# Supplementary Note: Sequential Mutations in a Nanobody Against a *Methanosarcina* Nucleotidyltransferase

The target is a nucleotidyltransferase from *Methanosarcina*, possibly one domain of it. Residues in both chains are numbered sequentially from the first one shown.

Target sequence: MSDREAGDYIEDILNAMLDIEEFTAEYSYDRFINDRKTQYAVIRAIEIIGEASKNVPAKIREKYRHIPWRDMATMRDRLIHGYFGVDPIIVWDTIKQDIPPLIPMFRSILAEME

Starting nanobody sequence: QVQLVESGGGLVQAGDSLTLSCAASGRYASYYPMGWFRQHPGKEREFVASIRNLLGITYYADSVKGRFTISRDDVKNMVYLQMNSLKPEDTAVYYCAAVRPGRNVQTASDYDYWGQGTQVTVSS

Here is the predicted structure of the unmutated complex.
Amino acid sequence: MSDREAGDYIEDILNAMLDIEEFTAEYSYDRFINDRKTQYAVIRAIEIIGEASKNVPAKIREKYRHIPWRDMATMRDRLIHGYFGVDPIIVWDTIKQDIPPLIPMFRSILAEME
Amino acid sequence: QVQLVESGGGLVQAGDSLTLSCAASGRYASYYPMGWFRQHPGKEREFVASIRNLLGITYYADSVKGRFTISRDDVKNMVYLQMNSLKPEDTAVYYCAAVRPGRNVQTASDYDYWGQGTQVTVSS
Repeated sequence: MSDREAGDYIEDILNAMLDIEEFTAEYSYDRFINDRKTQYAVIRAIEIIGEASKNVPAKIREKYRHIPWRDMATMRDRLIHGYFGVDPIIVWDTIKQDIPPLIPMFRSILAEME
Repeated sequence: QVQLVESGGGLVQAGDSLTLSCAASGRYASYYPMGWFRQHPGKEREFVASIRNLLGITYYADSVKGRFTISRDDVKNMVYLQMNSLKPEDTAVYYCAAVRPGRNVQTASDYDYWGQGTQVTVSS
């Protein structure tokens, strides 16, 4: 796969993470748990991250071993499928604690591919 | 309603390695960030390492960075602390702990569930 095609998947991941930040900008936890539309949008963004992560070539994944590629690829299923009741605090914790540290890493990967 | 059971403590010599294990059970246990803390005689519990559940992001106290490795087995619901190059200063009771989502993973007072502790003694 060409570097340009791999870059498309990396960009899809980054944009989905940035969408999560935009969708939940200035939200409190209380606002988030009462906004089902935003919860669904966040879940869709997580799906995009997972699918794009599966398509990143092994060559790129091996070059950037510090990225949790496998966990990103399975995140939606582990997060949403394990949602055995309605507990949006777990989704909230993920988007506020797990996703933000990845954004600068993905910006760096894209910059190196240009 | 999370139950935590530590194992693997013991007496070792300086420079040795030791692996601590923590078995977690209970509702939502697989979603809780988990950590290791230690308590030296006469002192407060201090942060050692923590690991987030989903993406496995890890945090380490400066005093153990490069020597200790925290890891997680989601299938077995286990958290491990690999301790290499042990020093007498590492002698302490080590506690496994779990924190509800949305809390600080490096601050002892934020942790909701604690194990009984396991003694690690490093002789010179």

All structures and binding effects described here are outputs of computer prediction; none was measured at the bench.

## L54M

The L54M variant's predicted affinity for the target increases greatly, and it becomes the running best. Position 54 lies in CDR2. Both side chains pack on target M75, R78 and L79, and both residues keep a backbone hydrogen bond to R78. M54 loses the contact with T94, and elsewhere binder D74 loses its salt bridge with R78. Methionine preserves the hydrophobic character of the site, but the contacts do not explain so large a gain.

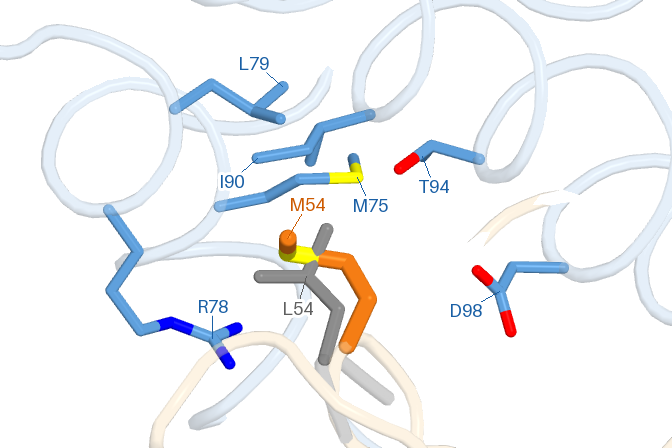
Close-up of L54M, with the old side chain in gray, the new one in orange and target residues including M75, R78, L79 and T94 in blue. The close-ups each come from a single predicted structure, whose polar contacts are dashed; some don't hold up in repeat predictions, and the text doesn't count them.

## Y31F/G102A

In simulations of the complex with the target, the Y31F/G102A variant is predicted to bind about as favorably as the running best, which stays in place. In CDR1, Y31 packs on target H81 and I90 and its side chain hydrogen-bonds to the backbone of R78. F31 gives up that bond but keeps the packing and adds R78. In CDR3, A102 retains the backbone hydrogen bond of G102 to D93 and touches I89. The hydrogen bond lost with the hydroxyl may matter little here.

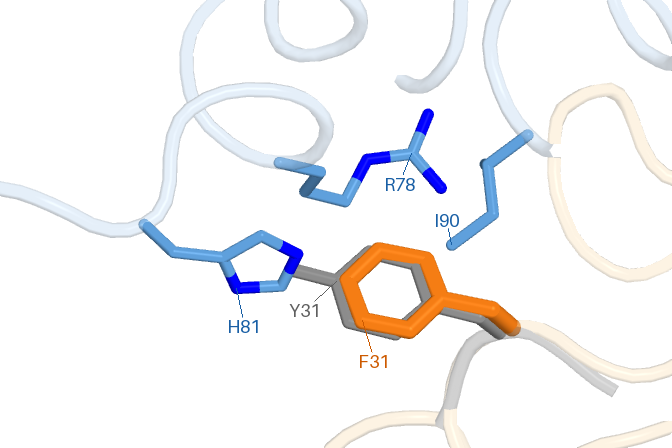
Close-up of Y31F with target residues R78, H81 and I90.

## G56H/R103G

For the G56H/R103G variant, the predicted binding affinity improves, and this mutant becomes the running best. In CDR2, G56 has only marginal contact with target D71, whereas H56 packs on it and hydrogen-bonds to it. In CDR3, R103 has no steady contact, while G103 makes a backbone hydrogen bond to Q97. Binder R72 loses a salt bridge with D71. A polar imidazole plausibly suits an acidic neighbor, but the two mutations are not separated, so neither can claim the gain.

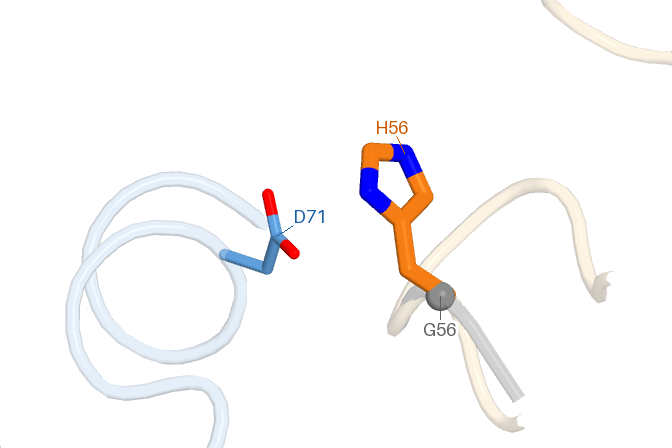
Close-up of G56H with target residue D71.

## Y28K/L55P/I57V

The Y28K/L55P/I57V variant's predicted affinity for the target decreases sharply, and the running best is kept. In CDR2, L55 packs on target D71, M72, M75 and D98 and makes a backbone hydrogen bond to D98; nearby I57 packs on target P101 and L102. Y28, in CDR1, has no steady contact. The mutant's placement is too uncertain to compare contacts. Proline's rigid backbone may disturb the loop at position 55, though any of the three mutations could contribute.

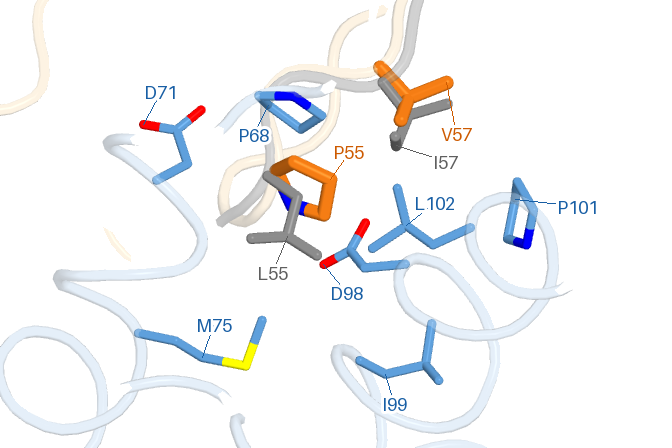
Close-up of L55P and I57V with target residues including D71, M75, D98, P101 and L102.

## M54V

In simulations of the complex with the target, the M54V variant is predicted to bind about as favorably as the running best, which remains unchanged. M54 packs on target M75, R78, L79 and T94. The shorter V54 gives up the packing on R78 but holds the other three, along with the backbone hydrogen bond to R78. The packing that valine retains therefore appears sufficient here.

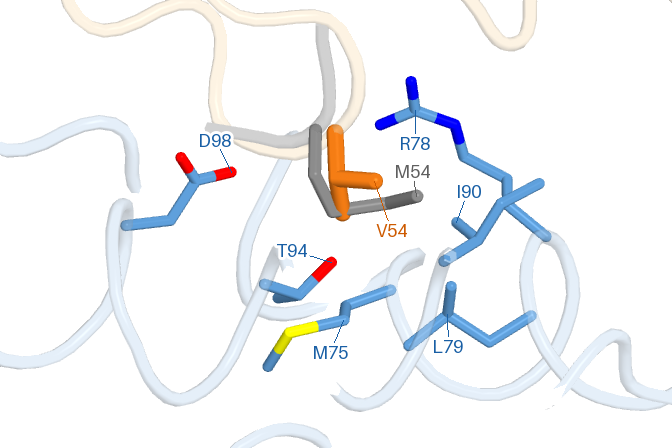
Close-up of M54V with target residues including M75, R78, L79 and T94.

## M54W/L55N

For the M54W/L55N variant, the predicted binding affinity declines severely, and the mutant is not carried forward. Both CDR2 residues it replaces are hydrophobic: M54 sits against target M75, R78, L79 and T94, and L55 against D71, M72, M75 and D98. No reliable pose is available for W54 or N55. Tryptophan's bulk and asparagine's polarity are both plausible liabilities, and this mutant cannot tell them apart.

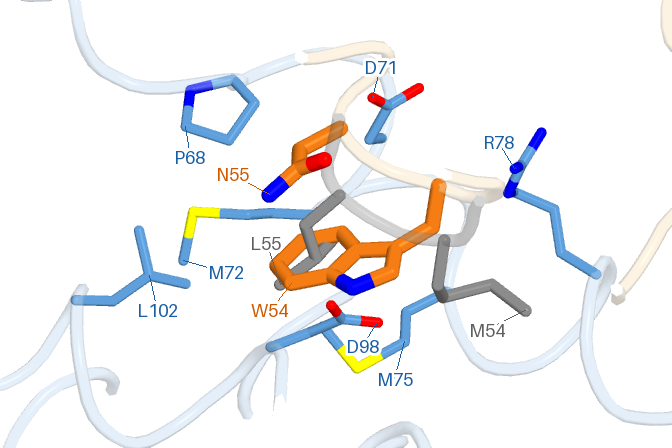
Close-up of M54W and L55N with target residues including M72, M75, R78 and D98.

## M54V/D112A

The M54V/D112A variant's predicted affinity for the target is roughly maintained, so the running best stands. V54 again keeps its packing on target M75, L79 and T94 and its backbone hydrogen bond to R78. Position 112, in CDR3, has no steady target contact as either aspartate or alanine, which is consistent with the small effect. Elsewhere, binder Y31 gains packing on H81, while I57 loses packing on target P101.

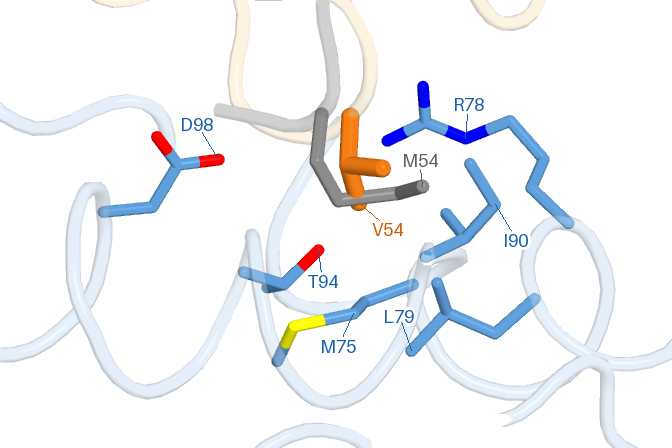
Close-up of M54V, from the M54V/D112A variant, with target residues including M75, R78, L79 and T94.

## L55I

In simulations of the complex with the target, the L55I variant is predicted to bind less favorably than the running best, which is retained. I55 still packs on target D71, M72, M75 and D98, and even adds P68 and L102, but its backbone hydrogen bond to D98 disappears. Neighboring M54 also loses M75, and the side chain of H56 loses its hydrogen bond to D71. Leucine and isoleucine are equally hydrophobic in broad terms, so the difference in side-chain shape is the likelier cause.

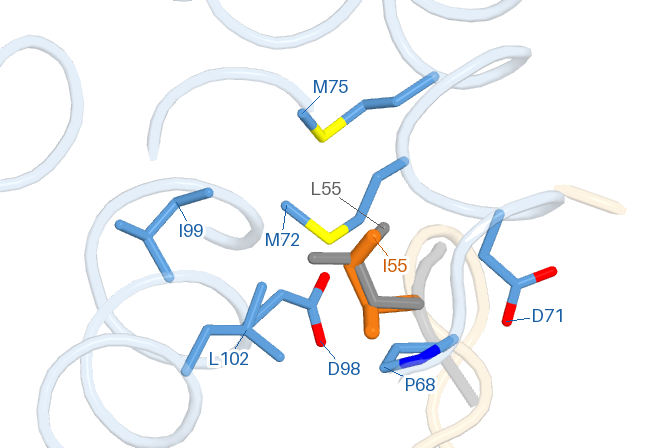
Close-up of L55I with target residues including D71, M72, M75, D98 and L102.

## Y28F/P33D/R52Y

For the Y28F/P33D/R52Y variant, the predicted binding affinity declines severely, leaving the running best as it was. In CDR2, R52 forms salt bridges with target D93 and D98, packs on Q97 and D98, and hydrogen-bonds through its side chain to the backbone of D93. P33, in CDR1, lies near D93, and Y28 has no steady contact. The mutant's pose is unreliable. Tyrosine removes a positive charge facing two acids and D33 adds a negative one, so either could plausibly hurt.

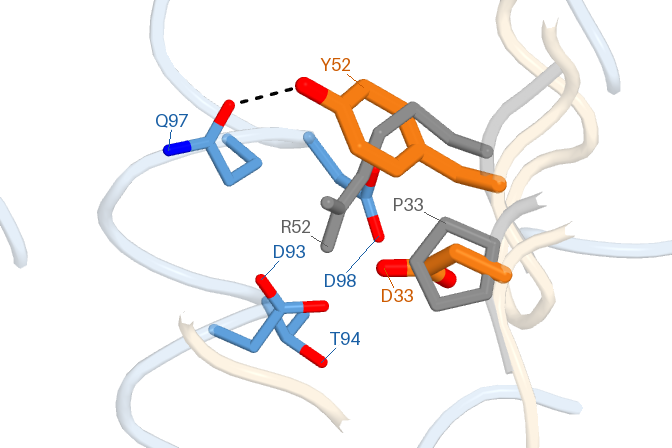
Close-up of R52Y and P33D with target residues D93, T94, Q97 and D98.

## Y31R

The Y31R variant's predicted affinity for the target is about maintained, and the running best does not change. R31 keeps the packing on target I90 but loses the side-chain hydrogen bond to the backbone of R78. As with Y31F/G102A, losing that bond carries no clear predicted cost, so it probably contributes little.

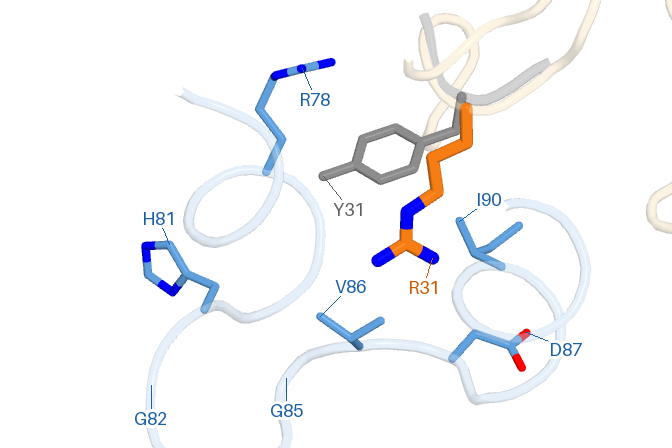
Close-up of Y31R with target residues including R78, H81, D87 and I90.

## R27K/Y28R/R52Y

In simulations of the complex with the target, the R27K/Y28R/R52Y variant is predicted to bind far less favorably than the running best, which is kept. R27 and Y28, both in CDR1, have no steady target contact, whereas R52 holds its salt bridges with D93 and D98. The mutant has no dependable pose. Loss of the charge at position 52 is the leading suspect, since R52Y also appears in the similarly disfavored Y28F/P33D/R52Y mutant, but neither mutant isolates it.

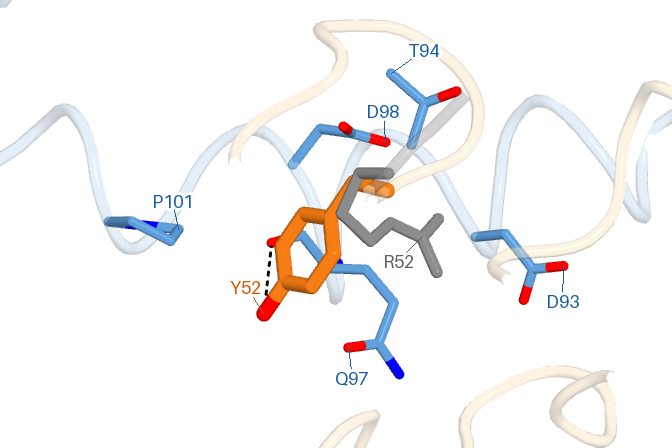
Close-up of R52Y with target residues including D93, Q97 and D98.

## P33A/R52K

For the P33A/R52K variant, the predicted binding affinity declines, and the running best remains. K52 preserves the salt bridges with target D93 and D98 and the packing on Q97 and D98, but not the side-chain hydrogen bond to the backbone of D93. A33 loses the slight contact P33 has with D93. Binder H56 also loses its hydrogen bond to D71. Lysine matches arginine's charge but not its hydrogen-bonding capacity, a possible reason for the decline, though P33A may share in it.

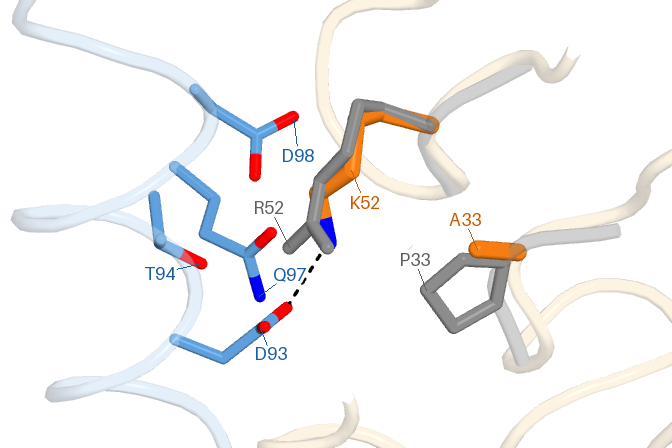
Close-up of R52K and P33A with target residues D93, T94, Q97 and D98.

## Y31R/M54V/P101D

The Y31R/M54V/P101D variant's predicted affinity for the target increases, and this mutant becomes the running best. R31 now packs on target F84 and I90 and forms a salt bridge with D87. V54 packs on M75, L79, F84 and T94, with backbone hydrogen bonds to R78 and D98. In CDR3, D101 keeps the packing on I89 but sits near the like-charged D87 and D93. R52 exchanges its D93 salt bridge for a hydrogen bond to Q97. Y31R and M54V are each predicted to be about neutral alone, so the gain may need the combination or come from P101D, whose own effect is not isolated.

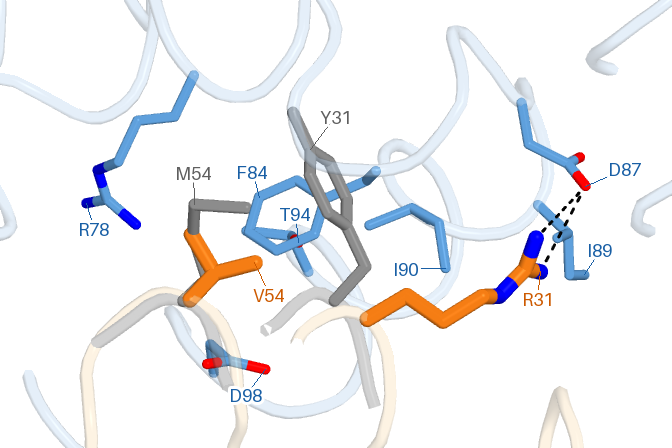
Close-up of M54V and Y31R with target residues including R78, F84, D87, I90 and T94.

## Y28N

In simulations of the complex with the target, the Y28N variant is predicted to bind about as favorably as the running best, which stays in place. Y28 packs on target F84 and G85, and N28 has no steady contact. Binder R31 and V54 lose their contacts with F84 too. The packing around F84 therefore seems to add little to the prediction.

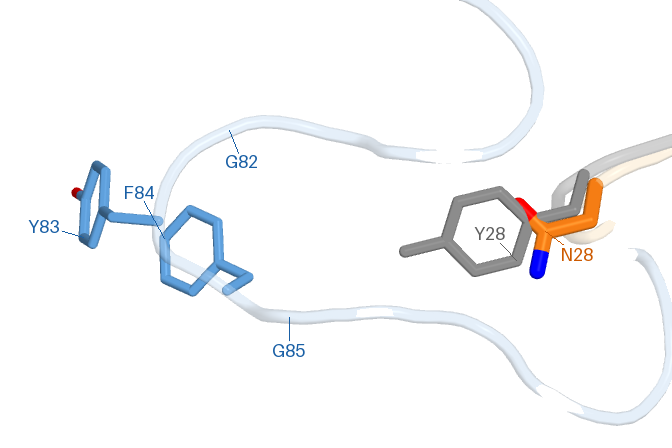
Close-up of Y28N with target residues G82, Y83, F84 and G85.

## R52E/V54I

For the R52E/V54I variant, the predicted binding affinity declines severely, and the running best is unchanged. R52 has a salt bridge with target D98 and a hydrogen bond to Q97, and V54 packs on M75, L79, F84 and T94. No trustworthy pose exists for the mutant. Glutamate would place a negative charge near an acidic residue, a likely source of repulsion, but the contribution of V54I is unknown.

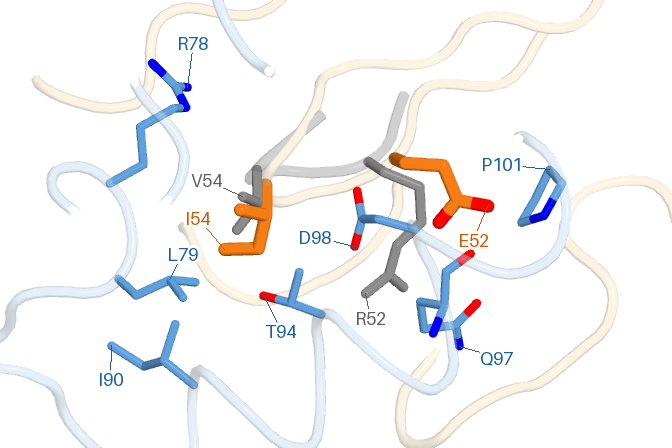
Close-up of V54I and R52E with target residues including L79, T94, Q97 and D98.

## V54F

The V54F variant's predicted affinity for the target decreases sharply, so the mutant is set aside. F54 still packs on target M75, L79 and T94, gains R78 and I90, and keeps the backbone hydrogen bond to R78. It loses F84 and the backbone hydrogen bond to D98. Since Y28N also loses F84 packing at little predicted cost, the bulk of the rigid aromatic ring is the likelier problem.

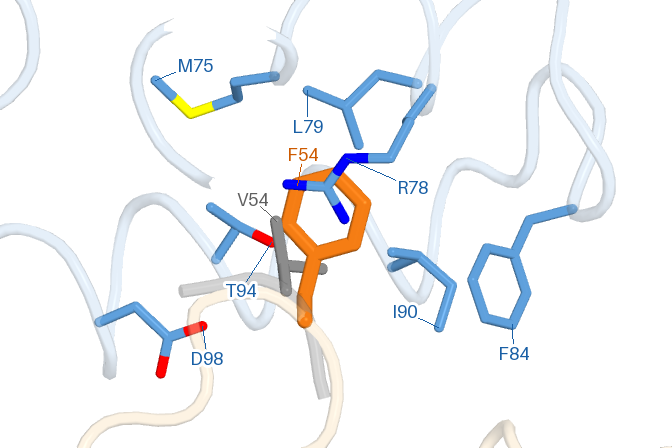
Close-up of V54F with target residues including M75, R78, L79, I90 and T94.

## Overall Best Design

The best design overall is the Y31R/M54V/P101D mutant, which also carries G56H and R103G. Its predicted affinity is far better than that of the starting nanobody.

Final nanobody sequence: QVQLVESGGGLVQAGDSLTLSCAASGRYASRYPMGWFRQHPGKEREFVASIRNVLHITYYADSVKGRFTISRDDVKNMVYLQMNSLKPEDTAVYYCAAVRDGGNVQTASDYDYWGQGTQVTVSS

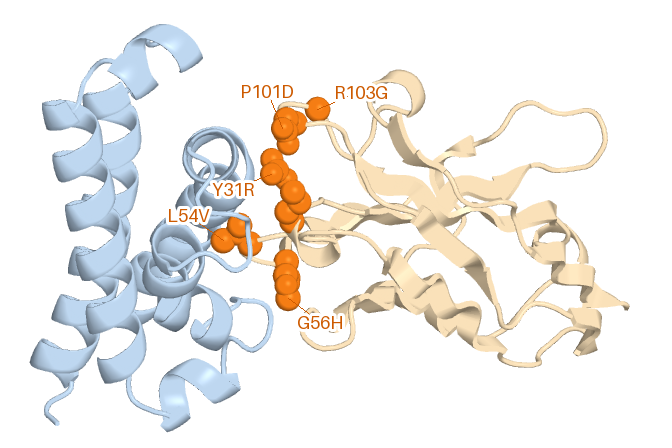
The whole final complex, with the target in pale blue, the binder in pale orange and the side chains that differ from the start shown as orange spheres.

## What This Target Wants From a Binder

The predictions favor a CDR2-centered interface that pairs hydrophobic packing with a positive charge. At position 54, methionine or valine suits the patch around target M75, L79 and T94; leucine is predicted to be weaker, and phenylalanine is best avoided. Tryptophan and isoleucine appear only in combinations predicted to be far worse, so their own effects remain open. At position 55, leucine is preferred over isoleucine against M72, M75 and D98, while proline and asparagine are suspect.

Position 52 favors arginine, facing D98 and, in some models, D93. Every mutant that replaces it is predicted to be worse, although always alongside another mutation. Histidine at 56 is a reasonable partner for D71, with its benefit not separated from that of R103G. Position 31 looks tolerant, accepting arginine in place of tyrosine and, alongside G102A, phenylalanine; position 28 accepts asparagine. Aspartate at 101 is supported only in combination, and its acidic neighbors on the target give no clear reason for it.